# Mutating a minibinder against a pentapeptide repeat protein

The target is a pentapeptide repeat-containing protein from Cyanophyceae, possibly a single domain of it.

Target sequence: MRWANLKEKDLSGRKMVSANLSNADLSDSFLHQVNLENANLFRANLFRANLLEANLRGANLQEANLVGADLSGADLSGANLQGAKIGAGNRIMVKLTAAKLTGTILPDGSKHS

Starting binder: MSKEERLQKKLIKMKREFQKIVFKTKNRKIYRKLSEKIDEFIDEAYEKVKNDKEIEEVKLKLLLLVSKYF

In silico complex, binder last:
Amino acid sequence: MRWANLKEKDLSGRKMVSANLSNADLSDSFLHQVNLENANLFRANLFRANLLEANLRGANLQEANLVGADLSGADLSGANLQGAKIGAGNRIMVKLTAAKLTGTILPDGSKHS
Amino acid sequence: MSKEERLQKKLIKMKREFQKIVFKTKNRKIYRKLSEKIDEFIDEAYEKVKNDKEIEEVKLKLLLLVSKYF
């Protein structure tokens, strides 16, 4: 599903383990509790995507657009967010309340404990 | 799990449930408007809620909020 146009789609609860969604447009999509474990989301557009309680363990989110995304309660353990867009300047524009970040590579390339 | 973490998880589940209800309207403008209001209300609740009784008060307020649009 590389380069897929999934803008504003409802994909909630789907099992998409290891899916290749690189460069996909997932902006404004509804992704509650989606299973994207080990998925390839390289350069995916997740602008304002709703990822509440999503499983993103080990997912590749490098260079993804996460501005406006809601990752509250999501499991990002071991995910790679290097180069991901999460805001503008010093302003963080992604919600991470209660997200799991163990071993996550942050946008600046540093590793979260 | 700490009490604060438990209450936060309840609020996240509540946000998901109400956003799902609003999404079923299939009206994108209503969904975005109400989803943003639910977001703002839940964000405020993360800071204020101290116990299960207050969780139920948040639920009632969200029901009243959503009912104005249906």

All structures and binding outcomes here are computed predictions, not measurements.

## Ser67 to Gly

Changing Ser67 to Gly in the binder's third helix is predicted to be harmless. Neither version docks convincingly, so no contacts can be compared, and the starting design remains the baseline.

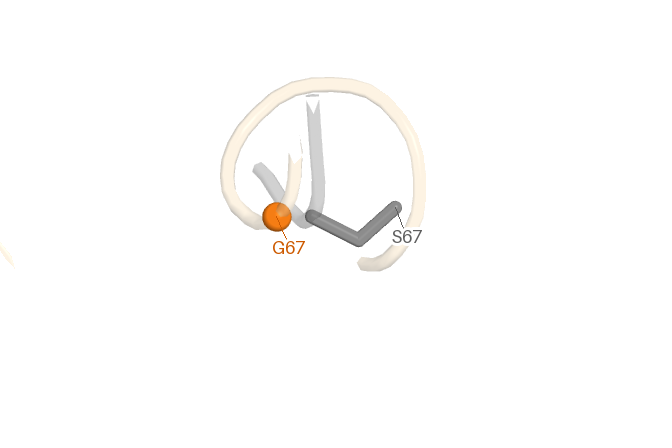
Ser67 to Gly, with the old side chain gray and the new orange; target residues, blue in close-ups, are too distant to appear. The close-ups each come from a single predicted structure, whose polar contacts are dashed; a bond that most other predictions lack is treated as absent in the text.

## Arg16 to Lys

With Arg16 to Lys in helix 1, predicted affinity is lower. The side chain remains long and positive, and the binder still lacks a reliable pose that could explain the decline.

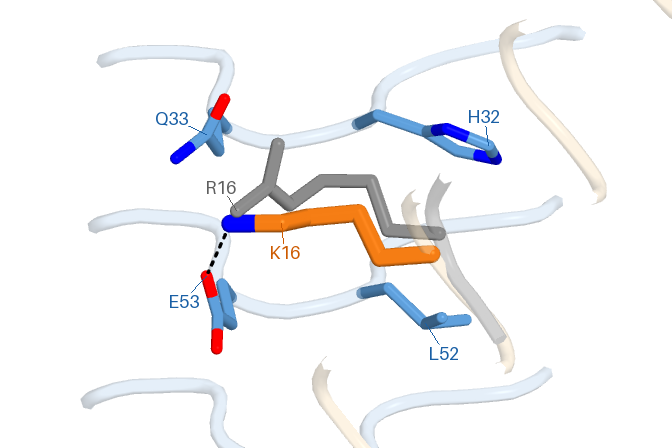
Arg16 to Lys, with target His32, Gln33, Leu52 and Glu53.

## Ile12 to Glu, Tyr46 to His

Combining Ile12 to Glu in helix 1 with Tyr46 to His in helix 2 is predicted to be harmful. Both reduce hydrophobic surface, but with the docking uncertain, the cause is unclear.

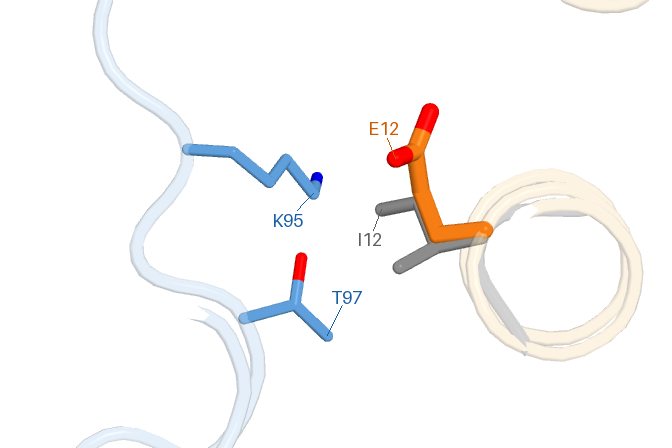
Ile12 to Glu, the old binder overlaid on the new pose, with target Lys95 and Thr97.

## Ile12 to Gln, Asp39 to Gln

The variant carrying Ile12 to Gln and, in helix 2, Asp39 to Gln is inferior by the score. Neutral amides replace a hydrocarbon and an acid, and again no dependable pose emerges.

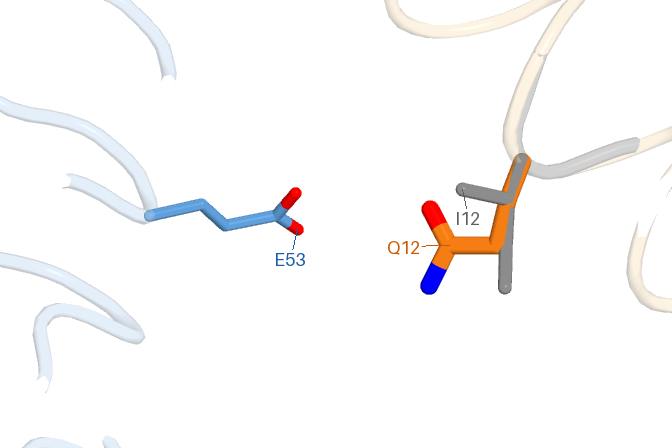
Ile12 to Gln, the old binder overlaid on the new pose, with target Glu53.

## Arg16 to Ala

On mutating Arg16 to Ala, predicted affinity is much higher. The binder now adopts a well-defined pose, with the alanine methyl against target His32 and Leu52. Removing the long, charged side chain probably lets helix 1 settle close to these residues. This variant becomes the baseline.

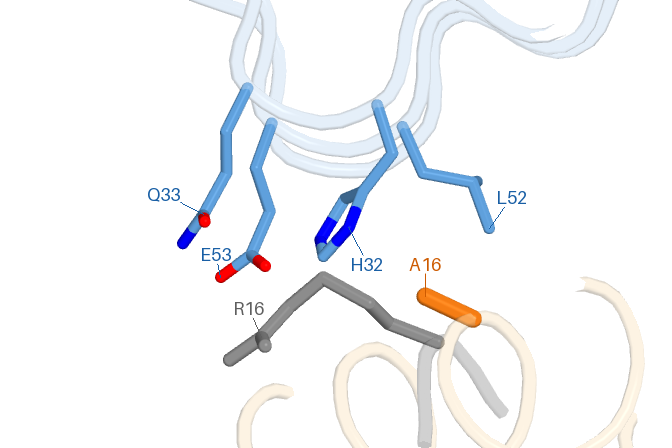
Arg16 to Ala, with target His32, Gln33, Leu52 and Glu53.

## Ala16 to Arg, Lys20 to Tyr, Glu36 to Asp

When Ala16 to Arg joins Lys20 to Tyr and Glu36 to Asp, the modelled interface deteriorates. Arg16 keeps alanine's contacts and adds a hydrogen bond to target Gln33 and a salt bridge to target Glu53. Tyr20, also in helix 1, retains the contact with target Phe30 and hydrogen-bonds to target Asp10. Position 36, in helix 2, makes no lasting contact either way.

Elsewhere, binder Tyr31 reaches target Phe30, but binder Lys13 loses its salt bridge to target Glu53, and binder Phe23 leaves target Lys9. Arginine may be displacing better interactions, although its effect is not isolated. The baseline stands.

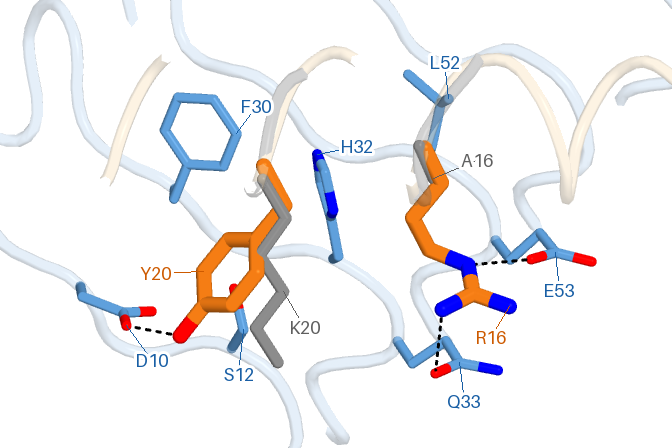
Ala16 to Arg and Lys20 to Tyr, with target Asp10, Ser12, Phe30, His32, Gln33, Leu52 and Glu53.

## Lys13 to Arg, Lys15 to His, Phe23 to Gln

Together, the helix 1 mutations Lys13 to Arg, Lys15 to His and Phe23 to Gln are predicted to be very harmful. In the baseline, Lys13 pairs with target Glu53, Lys15 pairs with target Asp70 while touching target Leu52, and Phe23 rests on target Lys9, Asp10 and Phe30. The variant has no reliable pose. Histidine's shorter, mostly neutral side chain and the missing phenyl ring are both plausible causes.

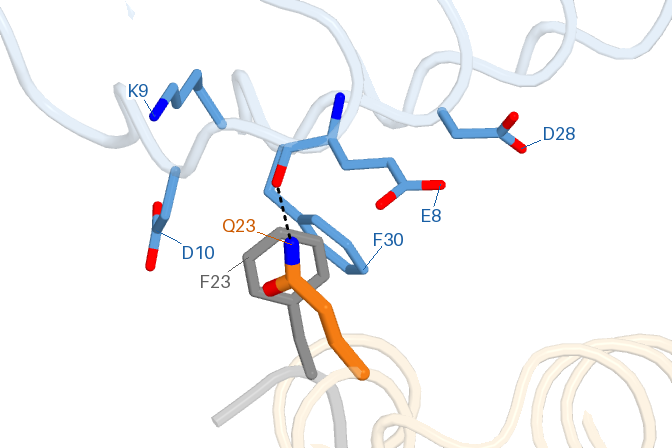
Phe23 to Gln, with target Glu8, Lys9, Asp10, Asp28 and Phe30.

## Gln19 to Glu, Lys20 to Glu

Predicted affinity is far lower with Gln19 to Glu and Lys20 to Glu in helix 1. Previously Gln19 hydrogen-bonds to target Asn50 and Lys20 lies against target Phe30; now the docking becomes uncertain. Added negative charge near target Asp10 may be repelled.

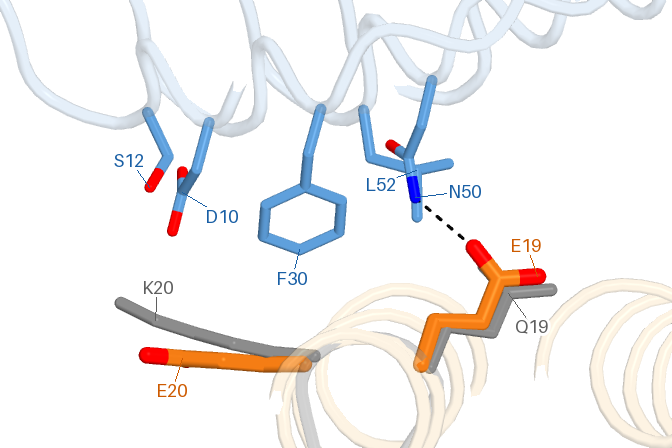
Gln19 to Glu and Lys20 to Glu, with target Asp10, Ser12, Phe30, Asn50 and Leu52.

## Gln8 to Asn, Lys13 to Leu, Phe23 to Arg

The modelled interface deteriorates sharply under Gln8 to Asn, Lys13 to Leu and Phe23 to Arg, all in helix 1. No convincing pose survives. Gln8 only grazes target Thr97 and Ala98 in the baseline, so likelier causes are the loss of the ring at 23 and leucine's inability to pair with target Glu53.

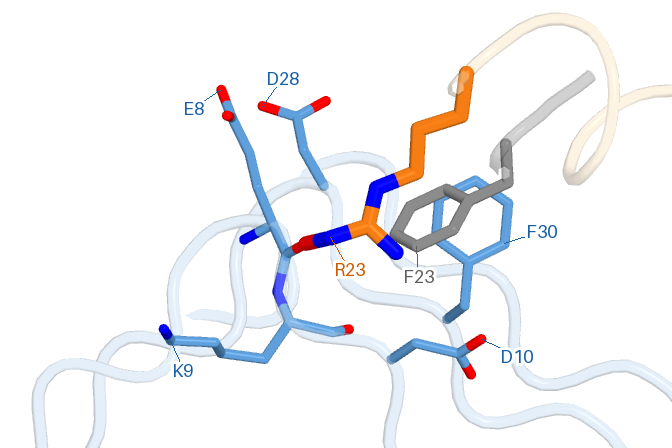
Phe23 to Arg, with target Glu8, Lys9, Asp10, Asp28 and Phe30.

## Lys50 to Arg

Lys50 to Arg, in a binder loop, leaves predicted affinity essentially unchanged. The charge is conserved and neither side chain engages the target consistently. The baseline keeps its lysine.

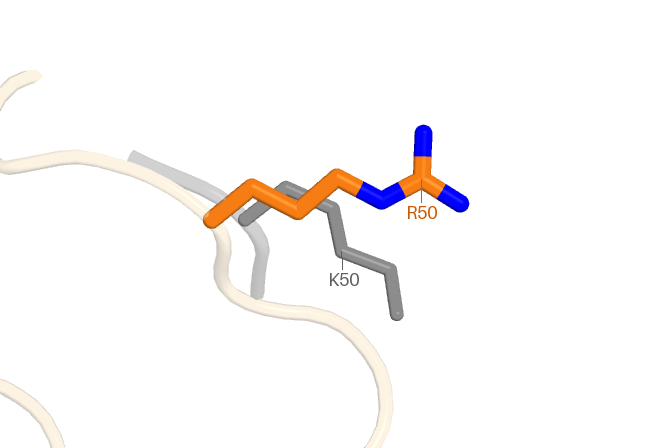
Lys50 to Arg, with no target residue near enough to draw.

## Gln8 to Leu, Lys20 to Tyr

Pairing Gln8 to Leu with Lys20 to Tyr is predicted to be very helpful. Leu8 packs against target Thr97 and Ala98, whose methyl groups suit a nonpolar partner and which glutamine only brushes. Tyr20 keeps lysine's contact with target Phe30 and adds packing and a hydrogen bond to target Asp10. Either mutation could drive the gain, and both enter the baseline.

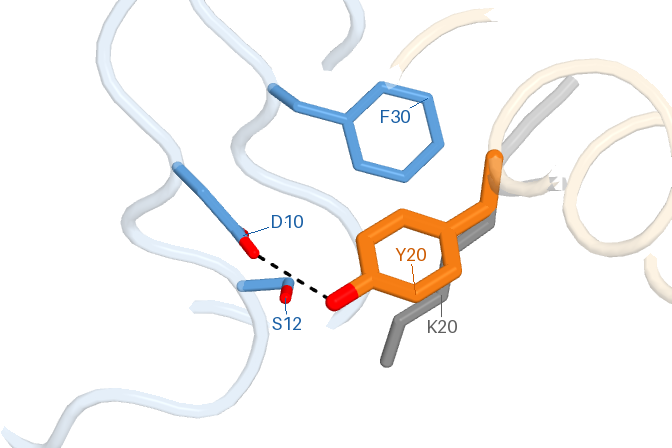
Lys20 to Tyr, with target Asp10, Ser12 and Phe30.

## Ile12 to Tyr, Lys13 to Asn, Phe23 to Trp

A variant with Ile12 to Tyr, Lys13 to Asn and Phe23 to Trp is far inferior by the score. Ile12 sits against target Leu52, Glu53 and Ser72; tyrosine gives up Leu52, reaching target Gly73 and hydrogen-bonding to the backbone of target Thr97. Asn13 trades the salt bridge with target Glu53 for a hydrogen bond to target Gln33, while binder Lys9 takes over the bridge. Trp23 keeps phenylalanine's contacts and hydrogen-bonds to the backbone of target Asp28.

Binder Ala16 also loses target Leu52. The larger rings may lift the helix from that hydrophobic contact, at a cost the new hydrogen bonds do not repay.

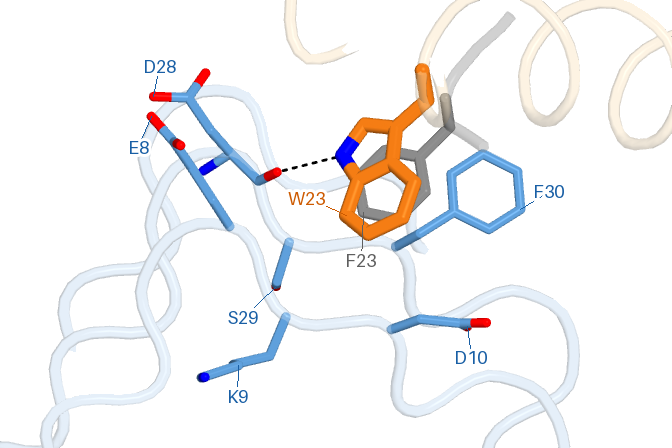
Phe23 to Trp, with target Glu8, Lys9, Asp10, Asp28, Ser29 and Phe30.

## Leu8 to Ile, Ile30 to Leu, Glu36 to Asp

With Leu8 to Ile, Ile30 to Leu and Glu36 to Asp, the modelled interface improves. The contacts do not explain why: Ile8 touches target Thr97 and Ala98 more lightly than leucine, and positions 30 and 36, in helix 2, have no persistent target partner before or after. All three pass into the baseline.

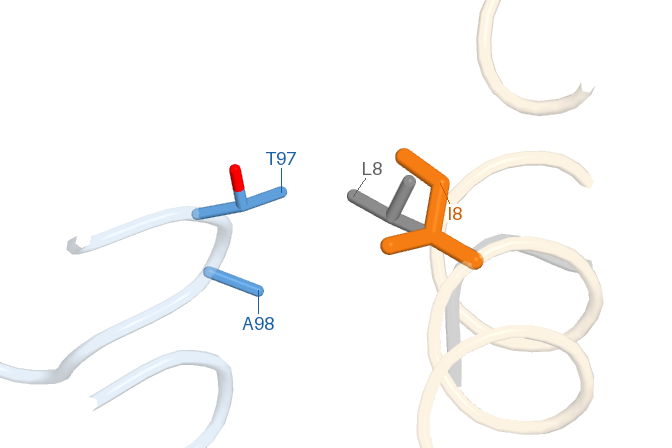
Leu8 to Ile, with target Thr97 and Ala98.

## Phe23 to Asp

Phe23 to Asp makes predicted affinity much lower. The ring spans target Glu8, Lys9, Asp10 and Phe30, whereas aspartate only skims Phe30. Binder Lys15 also ends up near the like-charged target Lys95. This single mutation shows that position 23 matters, probably because the patch needs broad packing and its acids disfavor another negative charge.

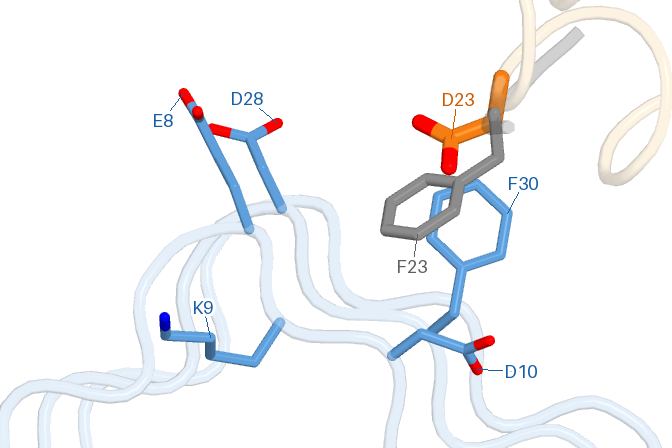
Phe23 to Asp, with target Glu8, Lys9, Asp10, Asp28 and Phe30.

## Ile12 to Leu, Asp39 to Tyr

Introducing Ile12 to Leu and Asp39 to Tyr is predicted to be severely harmful, and the pose becomes unreliable. In the baseline, Asp39 forms a salt bridge with target Lys95 despite lying near target Asp70. Tyrosine cannot supply that charge, and leucine branches differently from the isoleucine that fits against target Leu52, Glu53 and Ser72. Either could be responsible.

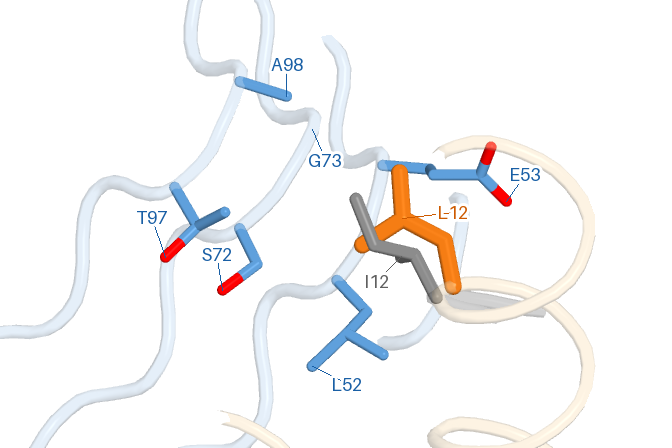
Ile12 to Leu, the old binder overlaid on the new pose, with target Leu52, Glu53, Ser72, Gly73, Thr97 and Ala98.

## Ala16 to Val

After Ala16 to Val, the modelled interface deteriorates greatly. Valine keeps the contacts with target His32 and Leu52 and adds target Phe30, so lost contacts at this position are not the explanation. Its branched side chain may crowd the site, and it favors a helix less than alanine does. Lysine and arginine also fare poorly here, suggesting a limit on size.

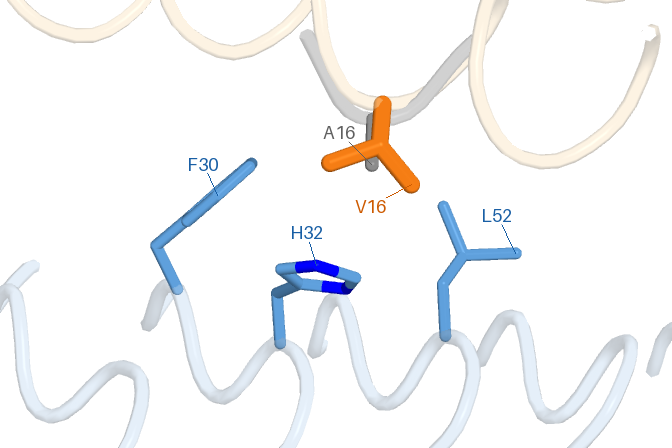
Ala16 to Val, with target Phe30, His32 and Leu52.

## What this target wants from a binder

The best design carries Gln8 to Ile, Arg16 to Ala, Lys20 to Tyr, Ile30 to Leu and Glu36 to Asp. It docks confidently, with predicted affinity far higher than at the start.

Final binder: MSKEERLIKKLIKMKAEFQYIVFKTKNRKLYRKLSDKIDEFIDEAYEKVKNDKEIEEVKLKLLLLVSKYF

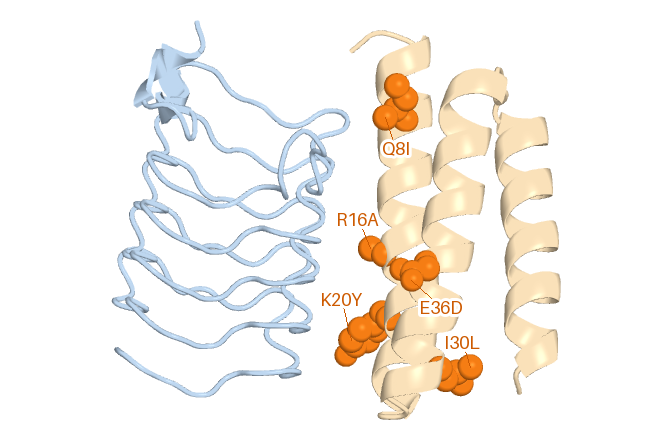
The final complex, target pale blue and binder pale orange, with side chains that differ from the start as orange spheres.

The predictions favor a binder whose first helix lies close against the target's loops. Single mutations give the firmest evidence: position 16 should be small, as alanine is against target His32 and Leu52, and position 23 favors phenylalanine over aspartate beside target Phe30. Combined mutations support, less directly, Ile12 against target Leu52, Tyr20 beside target Asp10 and Phe30, and an aliphatic residue at position 8.

Polar partners surround this packing in the model. Binder Lys13, Lys15 and Gln19 meet target Glu53, Asp70 and Asn50, respectively. From helix 2, Asp39 and Asp43 pair with target Lys95, Arg28 with target Glu8, and Arg32 with target Asp28, while Tyr46 rests on target Thr97. None of these is tested alone.

The predictions disfavor bulk at position 16, acids near target Asp10, and combinations that replace Ile12 or give up existing salt bridges, even when new hydrogen bonds appear.